Reviewing an antibody Fv against methenyltetrahydrofolate cyclohydrolase

The target was methenyltetrahydrofolate cyclohydrolase from Perciformes, possibly a single domain of it: MMKVREGLKKDVEQMKLQDPNFKPGLVVLQVGDRDDSNLYISMKLKAAAEIGINATHMRLPETATEEEVLHSITEVNENSSFHGLIVQLPLDSIHKMDTEKVTNAVAPEKDVDG
The starting binder was an antibody Fv, heavy chain (HC) variable domain followed by light chain (LC) variable domain: VH: QVQLQESGPGLVKPSETLSLTCTVSGGSGFSIFILWGWIRQPPGKGLEWIGSILYRGSPDYNPSLKSRVTISVDTSKNQFSLKMNSMTAADTAVYYCARIPDPGSLPGIFGPANVFDYWGQGTLVTVSS VL: QSALTQPPSVSGAPGQRVAISCTGSSADASIYAYVHWYQQLPRTAPKLLIYGNDERPSGVPDRFSGSQSGTSASLVITGLQPEDEADYFCQSYDFDNFAVVFGTGTKVTVL

Folding the sequences together gives this model.
């Protein structure tokens, strides 16, 4: 993990030398407020910051529907400022969701968990 | 240019609920990547973050205030709101609303920004009998 | 509690250089977030002065500069002007609590 992060940090620094306005963007999408998910997301945001990746924590409420989650994924897929999207599992909602459908909605070029 | 304006009562009785609204005008308005925050400043003292909310997201709150704070968004009115229960004299402060912009719009930013680029002018809330 | 410590005050004569430190506690040594700086003129709202450790928004004079190293950050004002007399706050982010953290504030006095 740390060795891979150091390699990605070097790559981002090289890209910034080529294009000083380069801003790699990542979204971490969460549904709900589980303590174990919050811990994992905190660690991911810290790791992203360490390697120069612009990470946004997008947390949807426990009342989010599958349609609302898919809409959020579509917004990230279509936003050129974001280059990666992580869907934090489980999708902790009072509404039933098809986890595979949601994770498959991530555009292939933005799927960093892949 | 984005403008934010706080509105609500300037005087609140002890134990009652403060209700403030921030109206957003100009600029791009609400998006799912912009956060909206509330910050307060007791007279002569420093800044204290109350909480922030992403459009259609769950709010994050200052852990010391979380039990009595609710932040919500009304996109139909371009507004977001603060409710704070059980007000005491210690809650007397200027209350500001402010925007955290889309991180993609800030040159040179890597990682989470959480920076407030536009602030309202602030509204004094006094808690007194 | 998570806090960013700043000196309560600094002063300088017109034209001089002043520096304001912003230091995380030992519990906050793992915070890797950007540090931002706000200027608050008397009876006004804070205004963004420096973001992302060292970036100046449009309209901020280049005599204001920022830097960050480890758990500490610094705002430097060169060529101090009378209008720089204000309160200055640093701000960062606590990834453990998903919480914004402001510094304790520094009053800059121009002699």
């Amino acid at each position: 993990m740390m060795k891979v992060r150091e390699g990605l940090k070097k790559d981002v620094e090289q890209m910034k030398l080529q294009d000083p306005n380069f801003k790699p963007g990542l979204v971490v999408l969460q549904v709900g407020d589980r303590d174990d998910s919050n811990l994992y997301i905190s660690m991911k945001l810290k790791a992203a910051a360490e390697i120069g990746i612009n990470a946004t924590h997008m947390r949807l409420p426990e009342t989010a529907t599958e349609e609302e989650v898919l809409h959020s994924i579509t917004e990230v897929n279509e936003n050129s400022s974001f280059h990666g999207l992580i869907v934090q599992l489980p999708l902790d909602s009072i509404h039933k969701m098809d986890t595979e459908k949601v994770t498959n909605a991530v555009a292939p070029e933005k799927d960093v968990d892949g | 240019q984005v403008q934010l304006q706080e509105s609500g009562p300037g005087l609140v009785k002890p134990s009652e609920t403060l209700s403030l609204t921030c109206t957003v005008s100009g600029g791009s308005g609400f998006s799912i990547f912009i956060l909206w925050g509330w910050i307060r400043q007791p007279p002569g003292k420093g800044l204290e973050w109350i909480g922030s909310i992403l459009y259609r997201g769950s709010p994050d709150y200052n852990p010391s205030l979380k039990s009595r704070v609710t932040i919500s968004v009304d996109t139909s009115k371009n507004q977001f709101s603060l409710k704070m229960n059980s007000m005491t004299a210690a809650d007397t402060a200027v209350y500001y609303c402010a925007r955290i912009p889309d991180p993609g719009s800030l040159p040179g930013i890597f990682g989470p920004a959480n920076v407030f680029d536009y602030w309202g002018q602030g509204t004094l809330v006094t808690v007194s009998s | 509690q998570s806090a960013l410590t700043q000196p309560p005050s600094v002063s300088g004569a017109p034209g001089q250089r002043v520096a304001i430190s912003c230091t995380g506690s030992s519990a906050d040594a793992s915070i890797y977030a950007y540090v931002h700086w706000y200027q608050q003129l008397p009876r006004t709202a804070p205004k963004l002065l420096i973001y992302g450790n060292d970036e100046r928004p449009s309209g901020v004079p280049d005599r204001f500069s920022g830097s960050q190293s480890g758990t500490s950050a610094s705002l430097v004002i060169t060529g101090l002007q009378p209008e720089d007399e204000a309160d200055y706050f640093c701000q960062s982010y606590d990834f453990d609590n998903f919480a914004v953290v402001f510094g304790t504030g520094t009053k800059v006095t121009v002699l």

Residues are numbered in sequence along each chain as shown, not by an antibody scheme. Every structure and every outcome described here was computed by a prediction model; nothing was measured in an assay. The enzyme belongs to folate-dependent one-carbon metabolism.

The site on the target combined helical residues (Asn38, Ile41, Ser42, Leu45, Lys46, Ala49, then Ser72, Glu75 and Val76), a strand from Asn54 to Leu60, and loops around Lys23 and Asn79 to Phe82. In the starting model, HC Ile32 and HC Phe33 in CDR-H1 lay against target Met58 and Glu75, with HC Phe33 also reaching Val76, Asn79 and Phe82. In CDR-H2, HC Leu54 touched target Met58, the backbones of HC Ser58 and HC Pro59 hydrogen-bonded to target Arg59, and HC Asp60 formed a salt bridge with that arginine. The long CDR-H3 met target Lys23, Pro24 and Gly52, largely through HC Phe110 and backbone hydrogen bonds. In CDR-L3, LC Phe98 filled a patch made by target Asn38, Ile41, Ser42, Leu45 and His57, while LC Asp96 paired with target Lys46 and hydrogen-bonded to target Ser42.

The first mutant carried HC Ile109Tyr, a swap in CDR-H3. With it in place, the complex was predicted to form about as readily as before, so the starting design remained the current lead. HC Ile109 had only grazed target Lys23 and Asn54, and the tyrosine settled into no lasting contact with the target. A larger aromatic side chain that finds no partner probably has little to offer, which would fit the flat result.

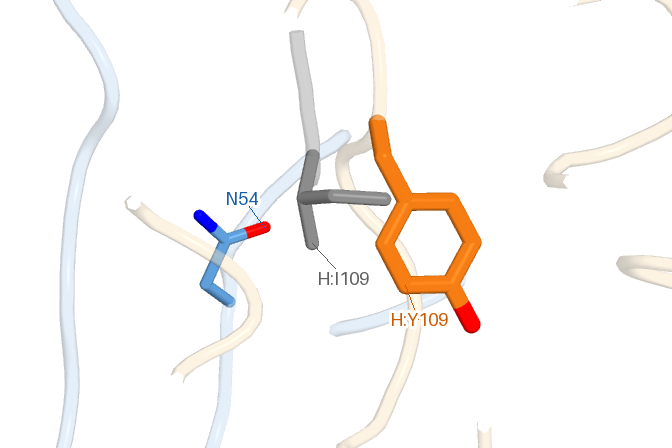
Close-up of HC Ile109Tyr, with the old side chain in gray, the new one in orange and target Asn54 in blue. Dashes in these pictures mark polar contacts in a single prediction; the description keeps to bonds found in a majority of the models.

The next mutant joined HC Ile32Glu in CDR-H1 + LC Phe98Tyr in CDR-L3. Its affinity, set against the current lead, was predicted to come out far behind, and the pair was dropped. HC Ile32 had rested on target Met58 and Glu75, and LC Phe98 had covered its patch around target Ile41 and Leu45. The model gave no trustworthy placement for the double mutant, so the new contacts cannot be read. Putting a negative charge near target Glu75 may have hurt, but this mutant alone cannot divide the loss between the two swaps.

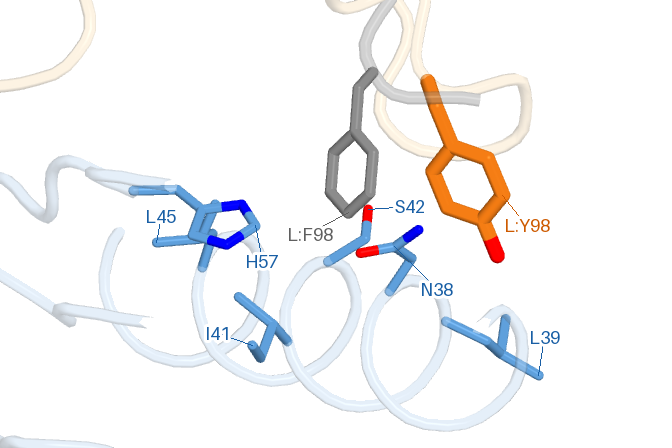
Close-up of LC Phe98Tyr, with target Asn38, Leu39, Ile41, Ser42, Leu45 and His57.

LC Phe98Ile then tested an aliphatic side chain at the same CDR-L3 position. Following this swap, the binder was predicted to bind the target less tightly, and the current lead stood. The phenylalanine had spread over target Asn38, Ile41, Ser42, Leu45 and His57; the isoleucine kept only Asn38 and Ser42. The neighboring LC Asp96 also lost its hydrogen bond to target Ser42. The likely reason is size: isoleucine is smaller than phenylalanine and left part of the patch uncovered.

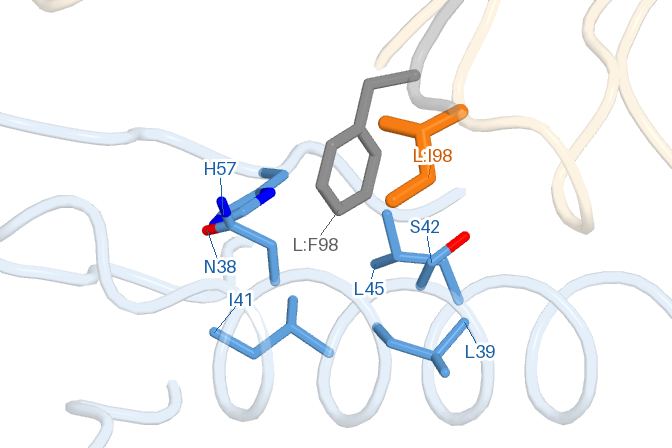
Close-up of LC Phe98Ile, with target Asn38, Leu39, Ile41, Ser42, Leu45 and His57.

HC Ala113Ser came next, late in CDR-H3. The thing to know about this swap is that it was predicted to weaken the interaction with the target, and it was not kept. Neither the alanine nor the serine held a steady contact with the target, yet the whole pose moved. CDR-H3 gained hydrogen bonds to target Asn79, Ser81 and Asn54, while the light chain lost those from LC Phe95 and LC Asp96 to target Ser42, along with the packing of LC Phe98 on target Asn38. The loss on the light-chain side may have outweighed the gains, but the contacts do not show why so small a swap moved the binder.

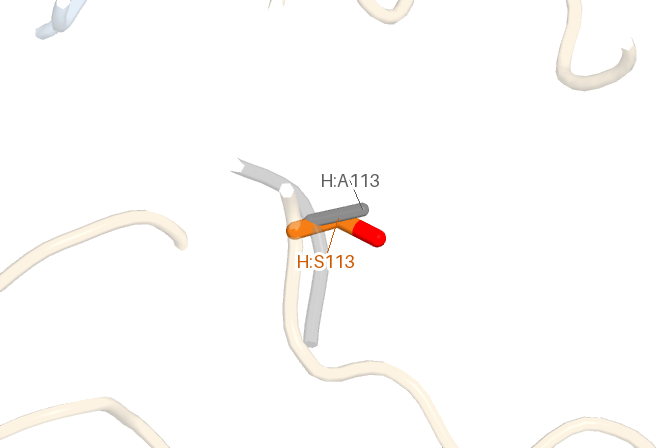
Close-up of HC Ala113Ser, with the old binder laid onto the new pose and no target residue near enough to be drawn.

A double mutant followed: HC Gly57Glu in CDR-H2 + HC Asp102Gly in CDR-H3. Curator note: with both in place, the binder was predicted to bind the target much worse, so the current lead was unchanged. HC Gly57 had made slight contact with target Arg59 and Pro61, and HC Asp102 had made slight contact with target Asn79. The model could not place the mutant reliably, so no new contacts can be described, and neither swap can be singled out for the loss.

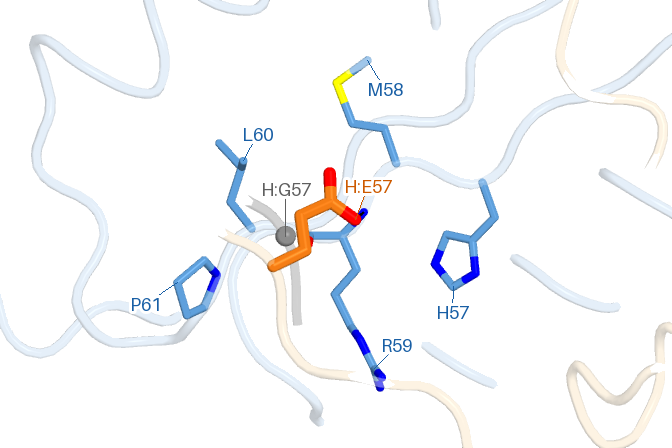
Close-up of HC Gly57Glu, with target His57, Met58, Arg59, Leu60 and Pro61.

HC Gly111Gln in CDR-H3 + LC Phe98Leu in CDR-L3 were then tried together. The complex was predicted to form less readily than that of the current lead, which stayed in place. HC Gly111 had only brushed target Asn54; the glutamine packed on target Gly25 and Asn54 and hydrogen-bonded to the backbones of Leu26 and Asn54. Meanwhile LC Leu98 kept only target Ser42 from the old phenylalanine patch, and the hydrogen bond from LC Asp96 to Ser42 was gone. Lost apolar cover on the light-chain side may explain the result, though the pairing leaves the effect of the glutamine open.

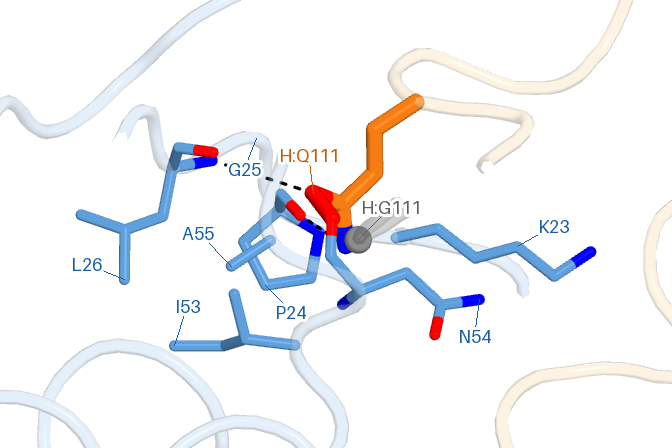
Close-up of HC Gly111Gln, with the old binder laid onto the new pose and target Lys23, Pro24, Gly25, Leu26, Ile53, Asn54 and Ala55.

The following mutant combined HC Leu54Tyr in CDR-H2 + HC Gly111Asp in CDR-H3. Its affinity, set against the current lead, was predicted to fall far behind, and it was set aside. At the swapped positions the contacts looked richer. HC Tyr54 hydrogen-bonded to the backbone of target His57 and packed on His57 and Met58, where the leucine had touched only Met58, and the backbone of HC Asp111 hydrogen-bonded to target Asn54. Across the interface, LC Asp96 lost its hydrogen bond to target Ser42, and LC Phe98 lost target Ile41 and Leu45. Those losses may have mattered, but they cannot be traced to one swap.

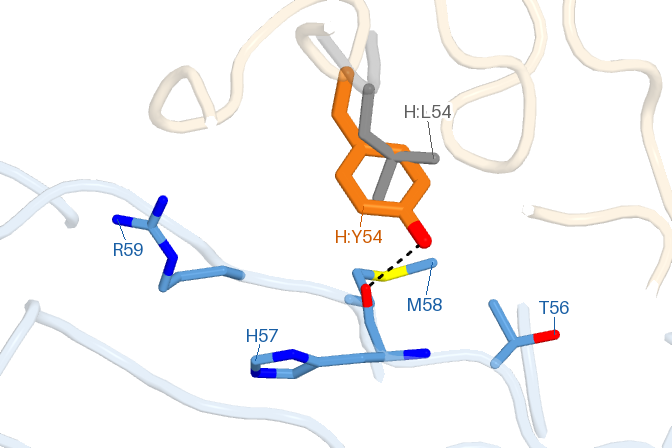
Close-up of HC Leu54Tyr, with target Thr56, His57, Met58 and Arg59.

HC Ser58Ala was a single swap in CDR-H2, beside the target strand. Following it, the binder was predicted to bind the target more tightly, and this mutant became the current lead. The serine had paired backbone to backbone with target Arg59 and packed on it. The alanine kept both contacts and added packing on target Pro61. A small apolar side chain probably suits the neighborhood of that proline better than a hydroxyl does.

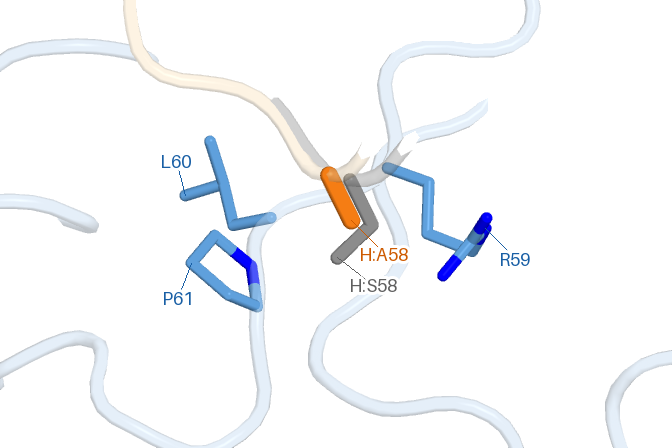
Close-up of HC Ser58Ala, with target Arg59, Leu60 and Pro61.

LC Phe98Tyr was next tested alone, on the lead carrying HC Ala58. The thing to know about this swap is that it was predicted to weaken the interaction with the target greatly, so it was not carried forward. The phenylalanine had covered target Asn38, Ile41, Ser42, Leu45 and His57; the tyrosine held only Ser42. The pose shifted, and HC Phe33 lost its packing on target Glu75, while CDR-H3 exchanged some backbone hydrogen bonds for others. Tyrosine is still aromatic, so the added polar hydroxyl is the likelier problem in this mostly apolar patch. The result also suggests that this swap accounted for at least part of the earlier loss alongside HC Ile32Glu.

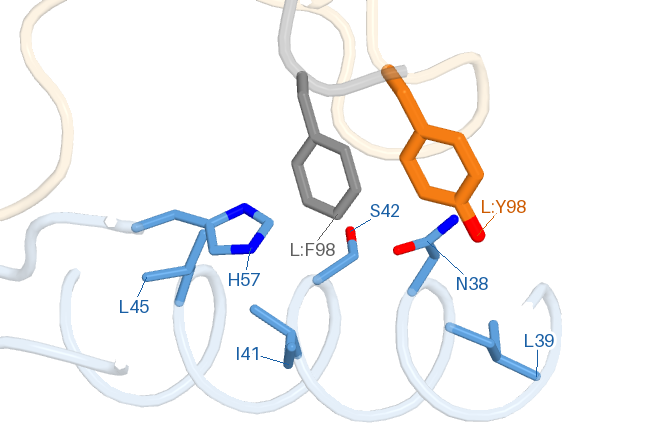
Close-up of LC Phe98Tyr on the later lead, with target Asn38, Leu39, Ile41, Ser42, Leu45 and His57.

HC Ile109Tyr returned in CDR-H3, this time joined by HC Asn114Gly: HC Ile109Tyr + HC Asn114Gly. Curator note: with both in place, the binder was predicted to bind the target better, and it became the current lead. HC Ile109 had barely met target Lys23, whereas the tyrosine packed on target Lys16, Lys23, Pro24 and Asn54, hydrogen-bonded to Lys16, and hydrogen-bonded to the backbone of Phe22. HC residue 114 had no steady target contact before or after. HC Phe110 gave up packing on target Ser81 and His83, and LC Tyr34 gained packing on Ala49. The tyrosine alone had made no clear difference in the original background, so the glycine may have helped the loop place it, but HC Ser58Ala was also new and the credit remains unassigned.

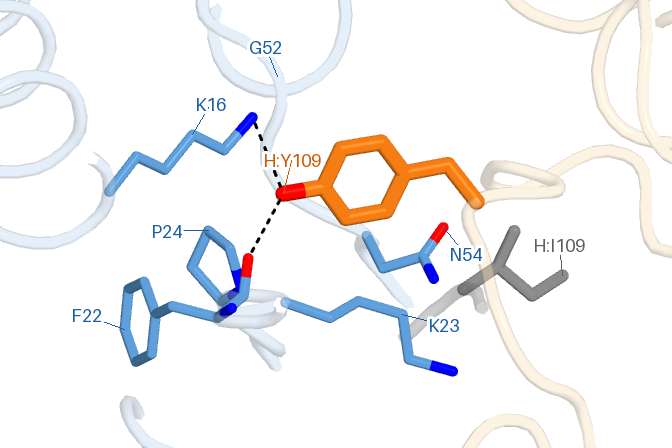
Close-up of HC Ile109Tyr, tried with HC Asn114Gly, with target Lys16, Phe22, Lys23, Pro24, Gly52 and Asn54.

HC Phe33Tyr altered the center of CDR-H1. With this swap the complex was predicted to form less readily, and the current lead held. The phenylalanine had packed on target Met58, Glu75, Val76, Asn79 and Phe82. The tyrosine gained hydrogen bonds to Asn79 and to the backbone of Glu75 but lost its packing on Met58 and Val76. The new polar contacts probably did not repay the lost apolar ones.

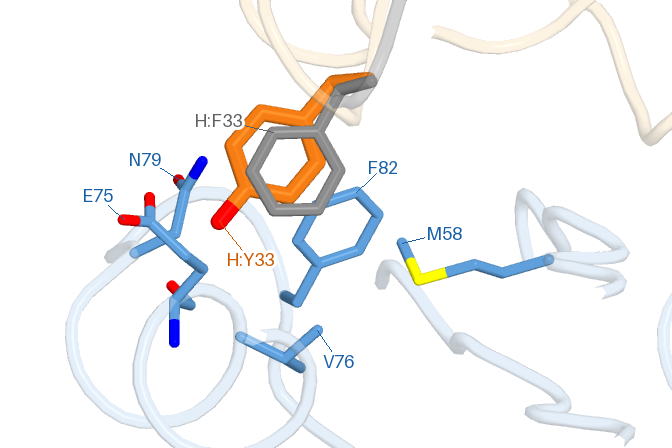
Close-up of HC Phe33Tyr, with target Met58, Glu75, Val76, Asn79 and Phe82.

LC Tyr93Ile was a swap in CDR-L3. The affinity of this mutant, set against the current lead, was predicted to come out behind, and the tyrosine was retained. It had only skimmed target Leu45, and the isoleucine made no steady contact. CDR-H3 even gained packing on target Phe82 and backbone hydrogen bonds to Lys23 and Asn54, so the contacts do not explain the loss.

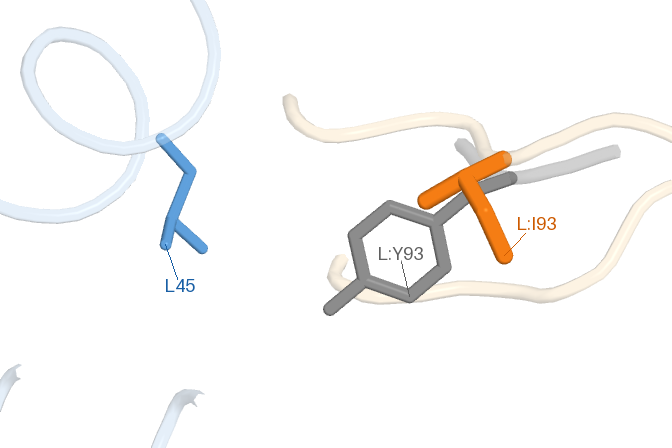
Close-up of LC Tyr93Ile, with target Leu45.

HC Leu54Arg revisited the CDR-H2 position that had earlier held a tyrosine. Following this swap, the binder was predicted to bind the target more tightly, and it became the current lead. The leucine had packed on target Met58. The arginine kept that packing and added a hydrogen bond to the backbone of target His57. A long side chain that offers both apolar length and a polar end plausibly suits this spot. The earlier tyrosine made similar contacts, but it came with HC Gly111Asp, so its poor result says little about tyrosine here.

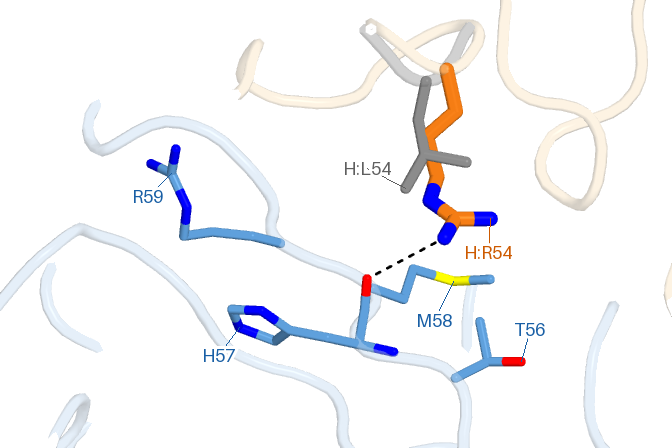
Close-up of HC Leu54Arg, with target Thr56, His57, Met58 and Arg59.

LC Phe98Leu was then tried without a partner. The thing to know about it is that it was predicted to weaken the interaction with the target, and the phenylalanine stayed. The leucine still packed on target Asn38, Ile41 and Ser42 but lost Leu45 and His57. Elsewhere, HC Lys66 gained a salt bridge with target Asp33, which did not rescue the mutant. Leucine is apolar but smaller than phenylalanine, and that probably left the patch less well covered.

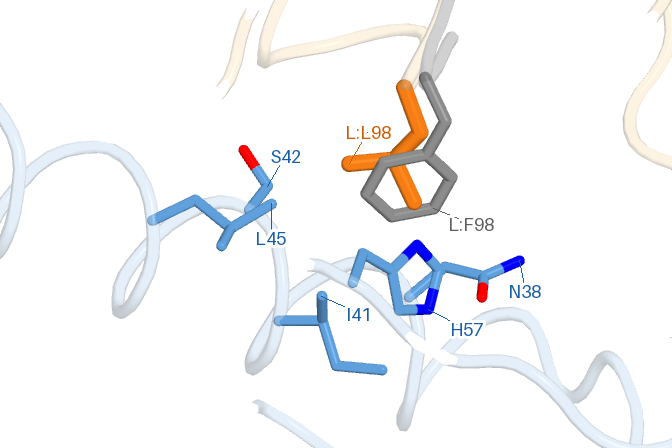
Close-up of LC Phe98Leu, with target Asn38, Ile41, Ser42, Leu45 and His57.

HC Leu106Phe placed a larger aromatic side chain in CDR-H3. Curator note: with this swap, the binder was predicted to bind the target about as well as the current lead, which therefore stayed as it was. Neither the leucine nor the phenylalanine held a steady target contact. Nearby, HC Pro103 gained packing on target Ser81, and HC Phe110 gained packing on Thr56 and Phe82, with no clear predicted benefit.

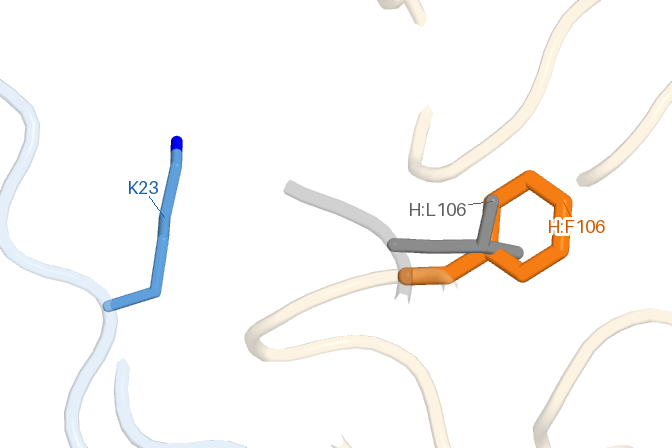
Close-up of HC Leu106Phe, with target Lys23.

The best design overall was therefore the lead carrying HC Leu54Arg + HC Ser58Ala + HC Ile109Tyr + HC Asn114Gly. It was predicted to bind far better than the starting design, with a confidently modelled interface: VH: QVQLQESGPGLVKPSETLSLTCTVSGGSGFSIFILWGWIRQPPGKGLEWIGSIRYRGAPDYNPSLKSRVTISVDTSKNQFSLKMNSMTAADTAVYYCARIPDPGSLPGYFGPAGVFDYWGQGTLVTVSS VL: QSALTQPPSVSGAPGQRVAISCTGSSADASIYAYVHWYQQLPRTAPKLLIYGNDERPSGVPDRFSGSQSGTSASLVITGLQPEDEADYFCQSYDFDNFAVVFGTGTKVTVL

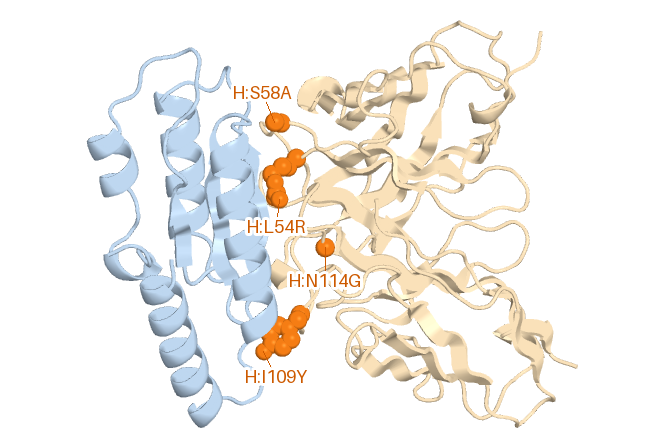
The whole final complex, with the target in pale blue, the binder in pale orange and the side chains that differ from the start as orange spheres.

For the next design, the predictions favor keeping phenylalanine at LC 98. The patch around target Ile41, Leu45 and His57 appears to want a side chain that is large, aromatic and free of a hydroxyl: tyrosine, isoleucine and leucine each fell behind when tried alone. HC 33 also favored phenylalanine over tyrosine, against target Met58 and Val76. In CDR-H2, the predictions favor a small apolar residue at HC 58 beside target Pro61, and arginine at HC 54, where it can pack on Met58 and reach the His57 backbone. HC Asp60 and LC Asp96 were never varied, but their modelled salt bridges with target Arg59 and Lys46 make their negative charges worth keeping.

In CDR-H3, tyrosine at HC 109 is favored together with glycine at HC 114, with their separate shares unresolved. HC 106 seemed tolerant of a larger side chain. HC Ala113 and LC Tyr93 are better left alone on these predictions, even though their direct contacts are slight or absent. Glutamate at HC 32 or HC 57, glycine at HC 102, and glutamine or aspartate at HC 111 appeared only in pairs that fared worse, so they call for caution rather than a firm rule. The broader lesson is that new hydrogen bonds did not reliably improve the prediction, particularly when apolar packing was lost elsewhere.